Side-chain substitutions in a minibinder against Peptoniphilus TsaE

The target is TsaE from Peptoniphilus, a protein involved in making the tRNA modification threonylcarbamoyladenosine. The binder is a 93-residue miniprotein. All structures here, and all gains, losses and neutral effects, are computed rather than measured.

Target sequence: MEIILDSLEKTKEFGFLLGQLCKGGMVLCLNGDLGAGKTTITKSLAEGLGIKANVTSPTFTIVNEYRGKTNLYHIDTYRLNEGIDTLYLGFDEYFYSDGITVVEWADKIKNSLPEEYMTIYIKVEDNIRKLEITYIGDKYKVVEEKLYESFGI

Starting binder sequence: LPDDAVFNEKQVRAIIRLAKRLVREAGLRVKARFIRDKGRAYALVKVWDKDGNAKLWLINIYEELRHFVRDVAPSEEIYERFMRIFNEEIEAN

The site centres on a target strand running from I62 to Y66, flanked by loop residues F60, T61 and R67. Nearby lie a loop spanning R79 to D85 and the helical residues Y88, L89 and Y94. The binder's third strand pairs with the target strand through the backbones of binder A54 and L56, while its other strands and second helix meet the surrounding surface. Each candidate substitutes binder residues in the current lead, initially the starting design, and is compared with that lead.

1. The predicted binding call for D51E with N53Y is a loss. Loop position 51 only grazes target R67 with either acid. On the third strand, N53 hydrogen-bonds to the backbone of target R67, whereas tyrosine gives up that bond to lie against target A53, Y66 and R67. The ring may be a poor exchange for a polar bond, although D51E could also contribute.

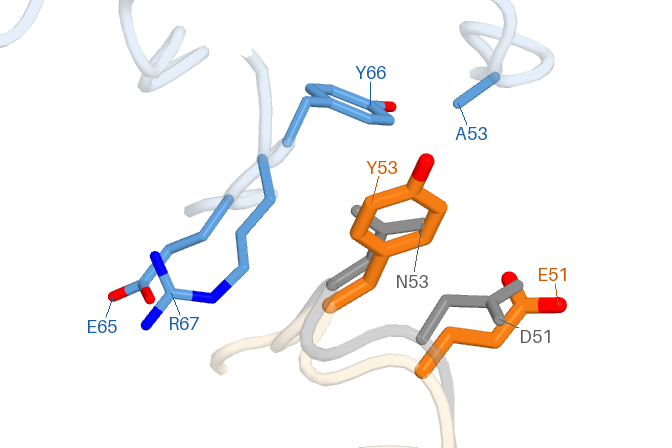
N53Y and D51E near target A53, E65, Y66 and R67, with old side chains gray, new ones orange and target residues blue. Here and below, any dashes link polar atoms that lie close in one sampled model; only those that persist from model to model count as bonds in the text.

2. R40F and A54T together are predicted to reduce binding greatly. The complex cannot be modelled reliably, so the new contacts are unknown. In the lead, second-strand R40 only brushes target N81, but A54 pairs backbones with target E65 and rests against it. A branched threonine may crowd that close approach.

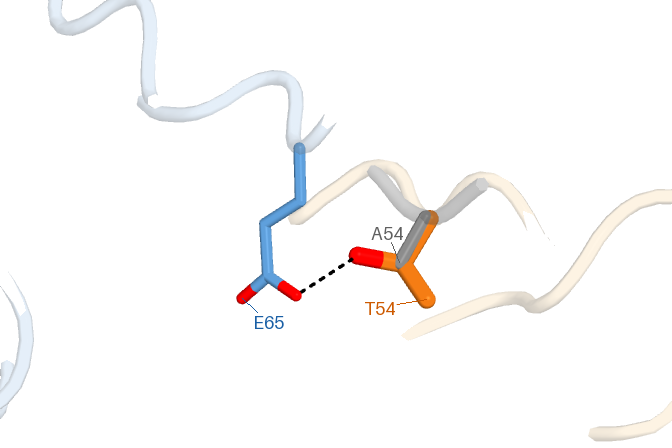
A54T beside target E65.

3. Put simply, A5Y with K55F is expected to leave the binder holding about as tightly as before. Loop position 5 stays clear of the target. Third-strand position 55 moves its contact from target T61 to N64, and binder W57 and L58 gain hydrogen bonds to target T61 and F60, respectively. These additions bring no net benefit, and the lead is unchanged.

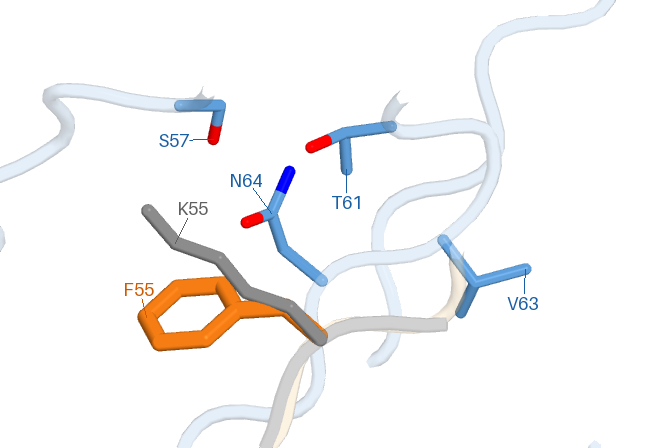
K55F with target S57, T61, V63 and N64.

4. For R33E, D37Y and K55D, the computed call is essentially no change. On the first strand, position 33 loses its hydrogen bond to the backbone of target Y88, while Y37 settles against target I84. D55 hydrogen-bonds to target N64, and binder K38 releases target G83. Gains and losses may cancel, but position 55 appears to accept even a charge reversal.

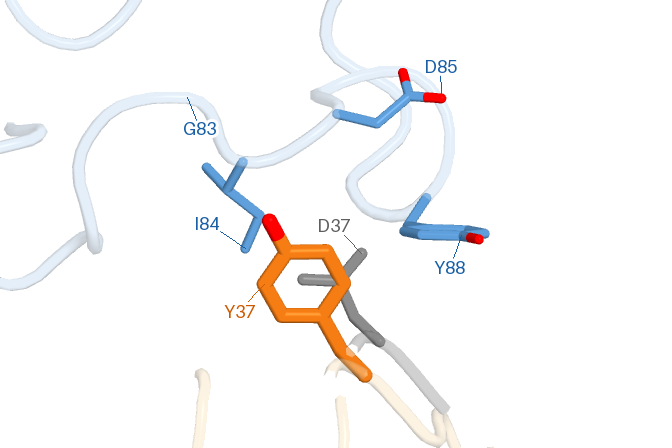
D37Y with target G83, I84, D85 and Y88.

5. The pairing of N53H and L56Y is predicted to weaken binding. Histidine keeps the bond to the backbone of target R67 and adds contact with target A53 and Y66. Tyrosine keeps the leucine's backbone pairing and side-chain contacts with target I62 and V63. The contacts do not explain the decline, though a ring at position 53 also features in candidate 1.

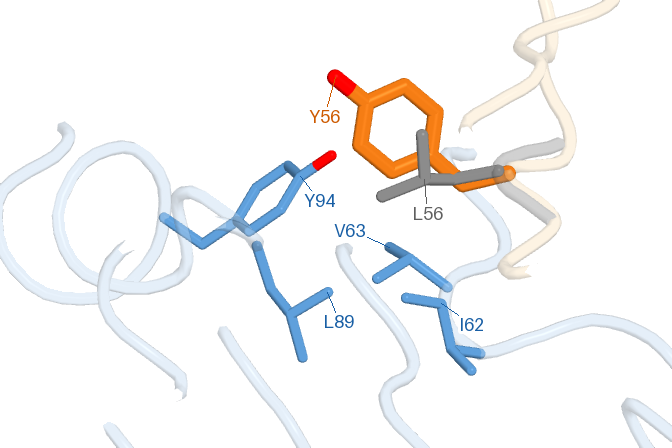
L56Y with target I62, V63, L89 and Y94.

6. With R33Y and A54L, the binder is expected to hold the target far less tightly. No dependable complex emerges to show what replaces the bond from R33 to target Y88 or the pairing of A54 with target E65. Since candidate 4 tolerates losing the former, suspicion falls on the larger side chain at position 54.

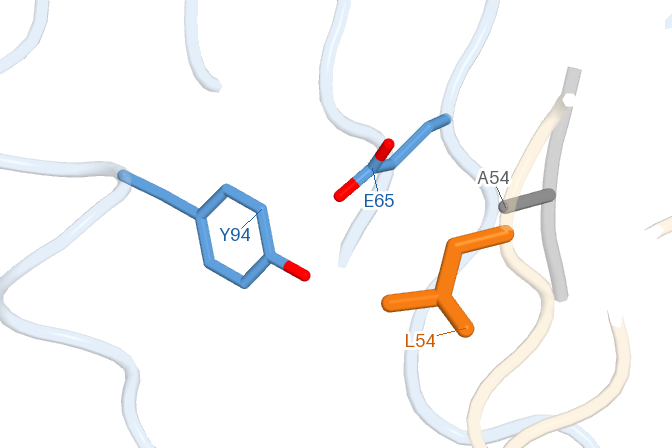
A54L near target E65 and Y94.

7. The modelled call for R40S, K46H and N53K is a large loss. The binder's placement becomes uncertain. In the lead, second-strand K46 forms a salt bridge with target E65, which the shorter, mostly neutral histidine is unlikely to preserve. Lysine at 53 would also bring positive charge near target R67. Either could matter, and R40S cannot be excluded.

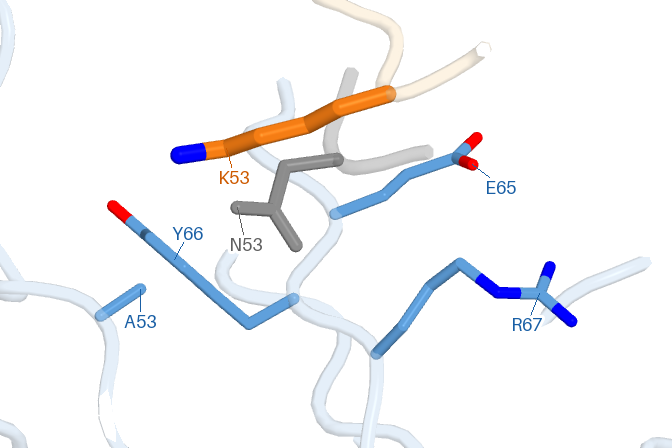
N53K with target A53, E65, Y66 and R67.

8. K55Q and L56F are predicted to do little to binding. Glutamine hydrogen-bonds to target T61, where lysine simply rested. Phenylalanine preserves the strand pairing and the contact with target V63, but trades target I62 for Y94. Position 56 thus seems to have room for a ring, although the lead is retained.

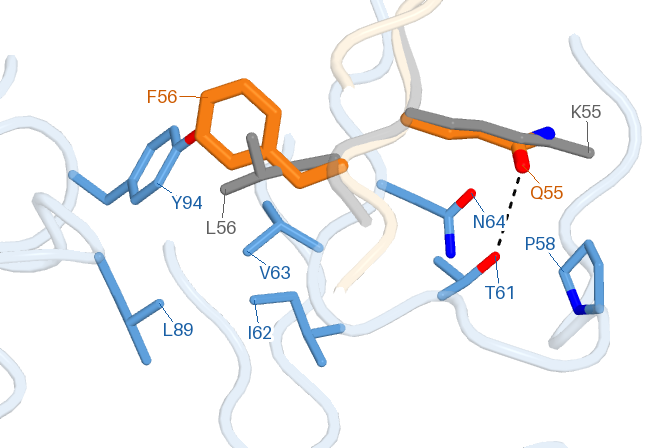
L56F and K55Q with target P58, T61, I62, V63, N64, L89 and Y94.

9. In short, K38R, L56I and E64F should leave the modelled grip much as it was. Loop position 38 shifts its backbone-directed hydrogen bond from target G83 to E82, and I56 reproduces the leucine's contacts. On the second helix, position 64 loses its salt bridge with target R79 and finds no lasting partner, suggesting that this particular bridge is dispensable.

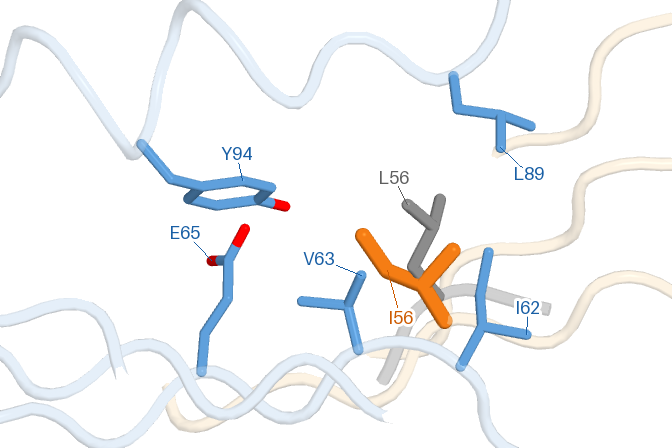
L56I with target I62, V63, E65, L89 and Y94.

10. For D37N, G52L and K55P, the predicted call is a severe loss. The model gives no trustworthy arrangement. D37 and G52 make only glancing contacts in the lead, but K55 lies between the residues that pair with the target strand. Proline lacks a backbone NH and could distort this stretch, while leucine may not suit a conformation available to glycine.

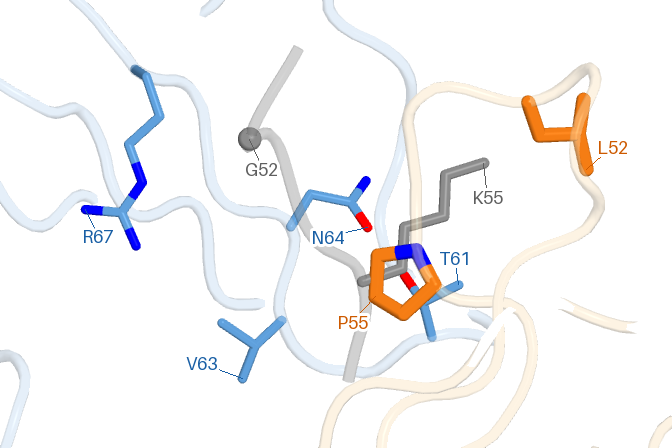
K55P and G52L with target T61, V63, N64 and R67.

11. R36K and N53P are predicted to enhance binding greatly, and this candidate becomes the current lead. First-strand position 36 now just reaches target Y88. Proline gives up the bond to target R67 and only skims target E65 and Y66. Elsewhere, binder D37, Y42 and E63 gain contact with target Y88, I84 and F60, respectively. The benefit may come from better overall seating, and cannot be assigned to either substitution alone.

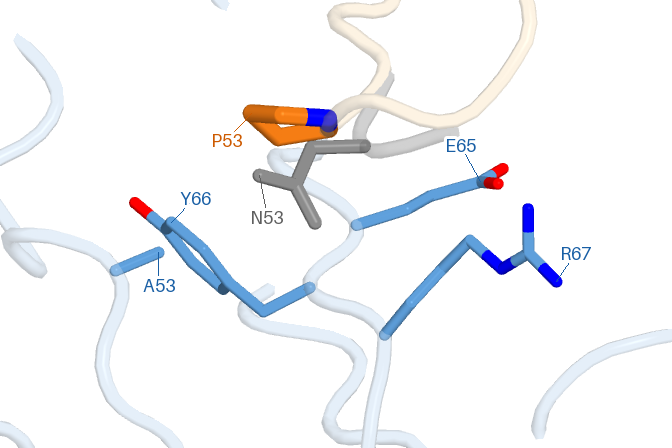
N53P with target A53, E65, Y66 and R67.

12. Put simply, K38E, D51V and L58A make the modelled binder adhere much less tightly. E38 loses the hydrogen bond to target G83, and V51 drops a marginal contact with target R67. On the third strand, L58 lies against target I62 and L89, whereas alanine reaches only I62. Underfilling this hydrophobic patch is a plausible cause, as is placing an acid by a fairly acidic target loop.

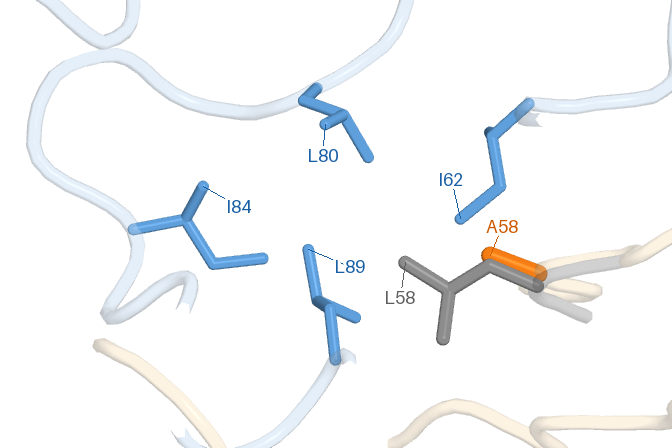
L58A with target I62, L80, I84 and L89.

13. The computed call for P53N, E64I and F82Y is a gain, and all three pass into the current lead. Asparagine restores the bond to the backbone of target R67. Isoleucine abandons the salt bridge with target R79 and lightly touches target F60, while third-helix position 82 stays off the interface. Binder R40 also closes on target N81. The restored bond may help, but the individual shares are unresolved.

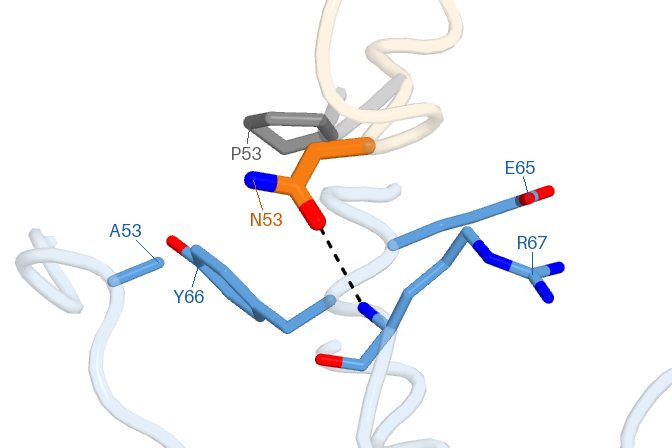
P53N with target A53, E65, Y66 and R67.

14. D37N, L44Q and E63D are predicted to reduce binding. N37 removes a like-charge approach to target D85 and hydrogen-bonds to target Y88, which appears favourable. However, second-strand Q44 loses the leucine's close fit against target L89. The shorter D63 keeps a salt bridge with target R79 but leaves F60, and binder L56 slips from target I62. The lost nonpolar contact probably outweighs the polar gain.

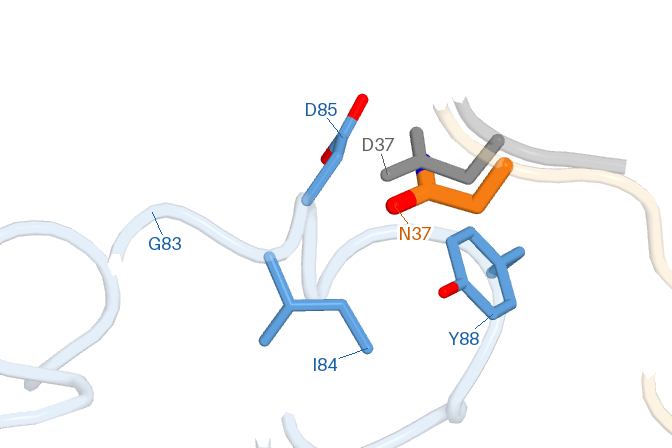
D37N with target G83, I84, D85 and Y88.

15. With R33E and R40K, the binder is expected to hold about as well as the lead, which is kept. E33 again forfeits the bond to the backbone of target Y88, and K40 touches target N81 more lightly than arginine does. Neither arginine contact seems essential.

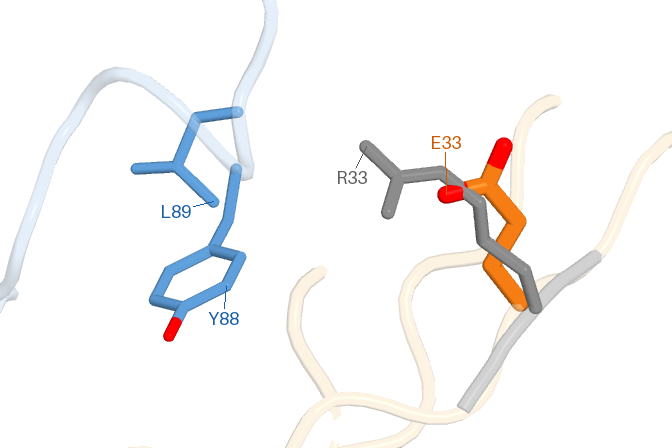
R33E near target Y88 and L89.

16. For K38T with A54R, the predicted call is a large loss. Threonine gives up the bond to target G83. Arginine retains the strand pairing and forms salt bridges with target E65 and E93, but binder K46 loses its own bridge to E65, and binder K55 and E63 lose their packing against target T61 and F60. The arginine may displace established contacts, in keeping with the other enlargements at position 54.

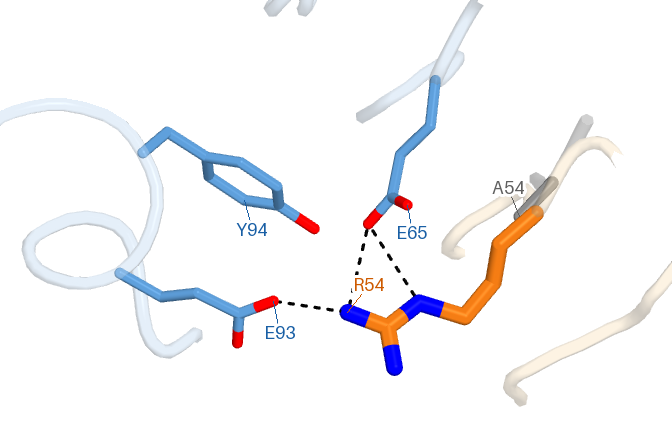
A54R with target E65, E93 and Y94.

17. R21E, I64E and Y82F are predicted to weaken binding greatly. Neither first-helix position 21 nor position 82 engages the target before or after. E64 recovers its salt bridge with target R79, yet binder D37, R40 and E63 lose their packing against target Y88, N81 and F60. The bridge evidently cannot rescue this combination, and indirect effects from the distant substitutions remain possible.

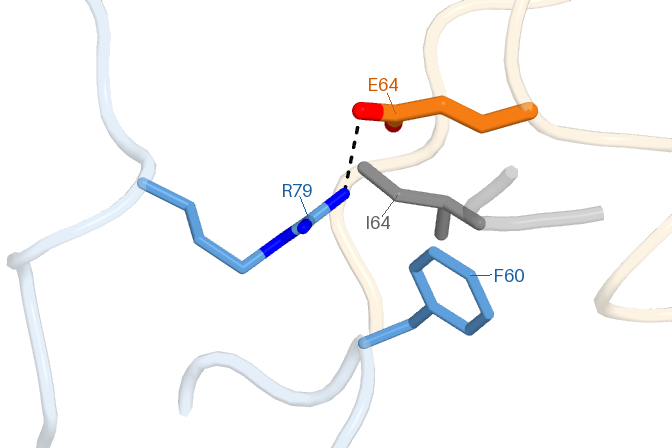
I64E with target F60 and R79.

Candidate 13 is the best design overall. It carries R36K, E64I and F82Y, with position 53 returned to asparagine. Its interface is modelled with confidence, and its predicted binding is far better than that of the starting design.

Final binder sequence: LPDDAVFNEKQVRAIIRLAKRLVREAGLRVKARFIKDKGRAYALVKVWDKDGNAKLWLINIYEILRHFVRDVAPSEEIYERYMRIFNEEIEAN

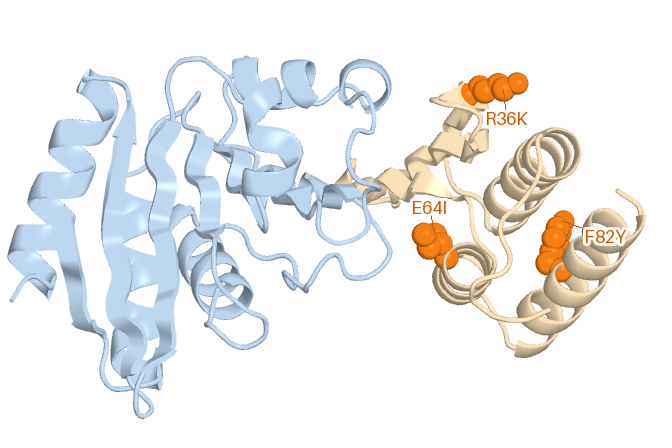
The final complex, with the target pale blue, the binder pale orange and side chains that differ from the start as orange spheres.

Because every candidate combines substitutions, preferences at single positions remain inferences. The predictions favour an intact pairing between binder A54 and L56 and target I62, V63 and E65. Position 54 is best left as alanine, with K46 supplying the charge partner for target E65. Position 56 accepts leucine, isoleucine or phenylalanine, and position 55 accepts varied side chains, though proline is suspect. At position 53, asparagine and proline both appear in improved designs, whereas rings such as tyrosine and histidine, and the charged lysine, appear only in poorer ones.

Around this strand, the predictions favour leucines at binder positions 44 and 58 against target L89, and a long basic residue at 38 facing the backbone near target G83. The best design also sets binder I35 and D37 against target Y88, Y42 against target N81 and I84, and W57 and H67 against target F60. Glutamate at 63 reaches both target F60 and R79, and position 64 can be nonpolar. The changes to avoid are enlarging position 54, shrinking or polarising the hydrophobic contacts, and adding salt bridges at the expense of existing packing.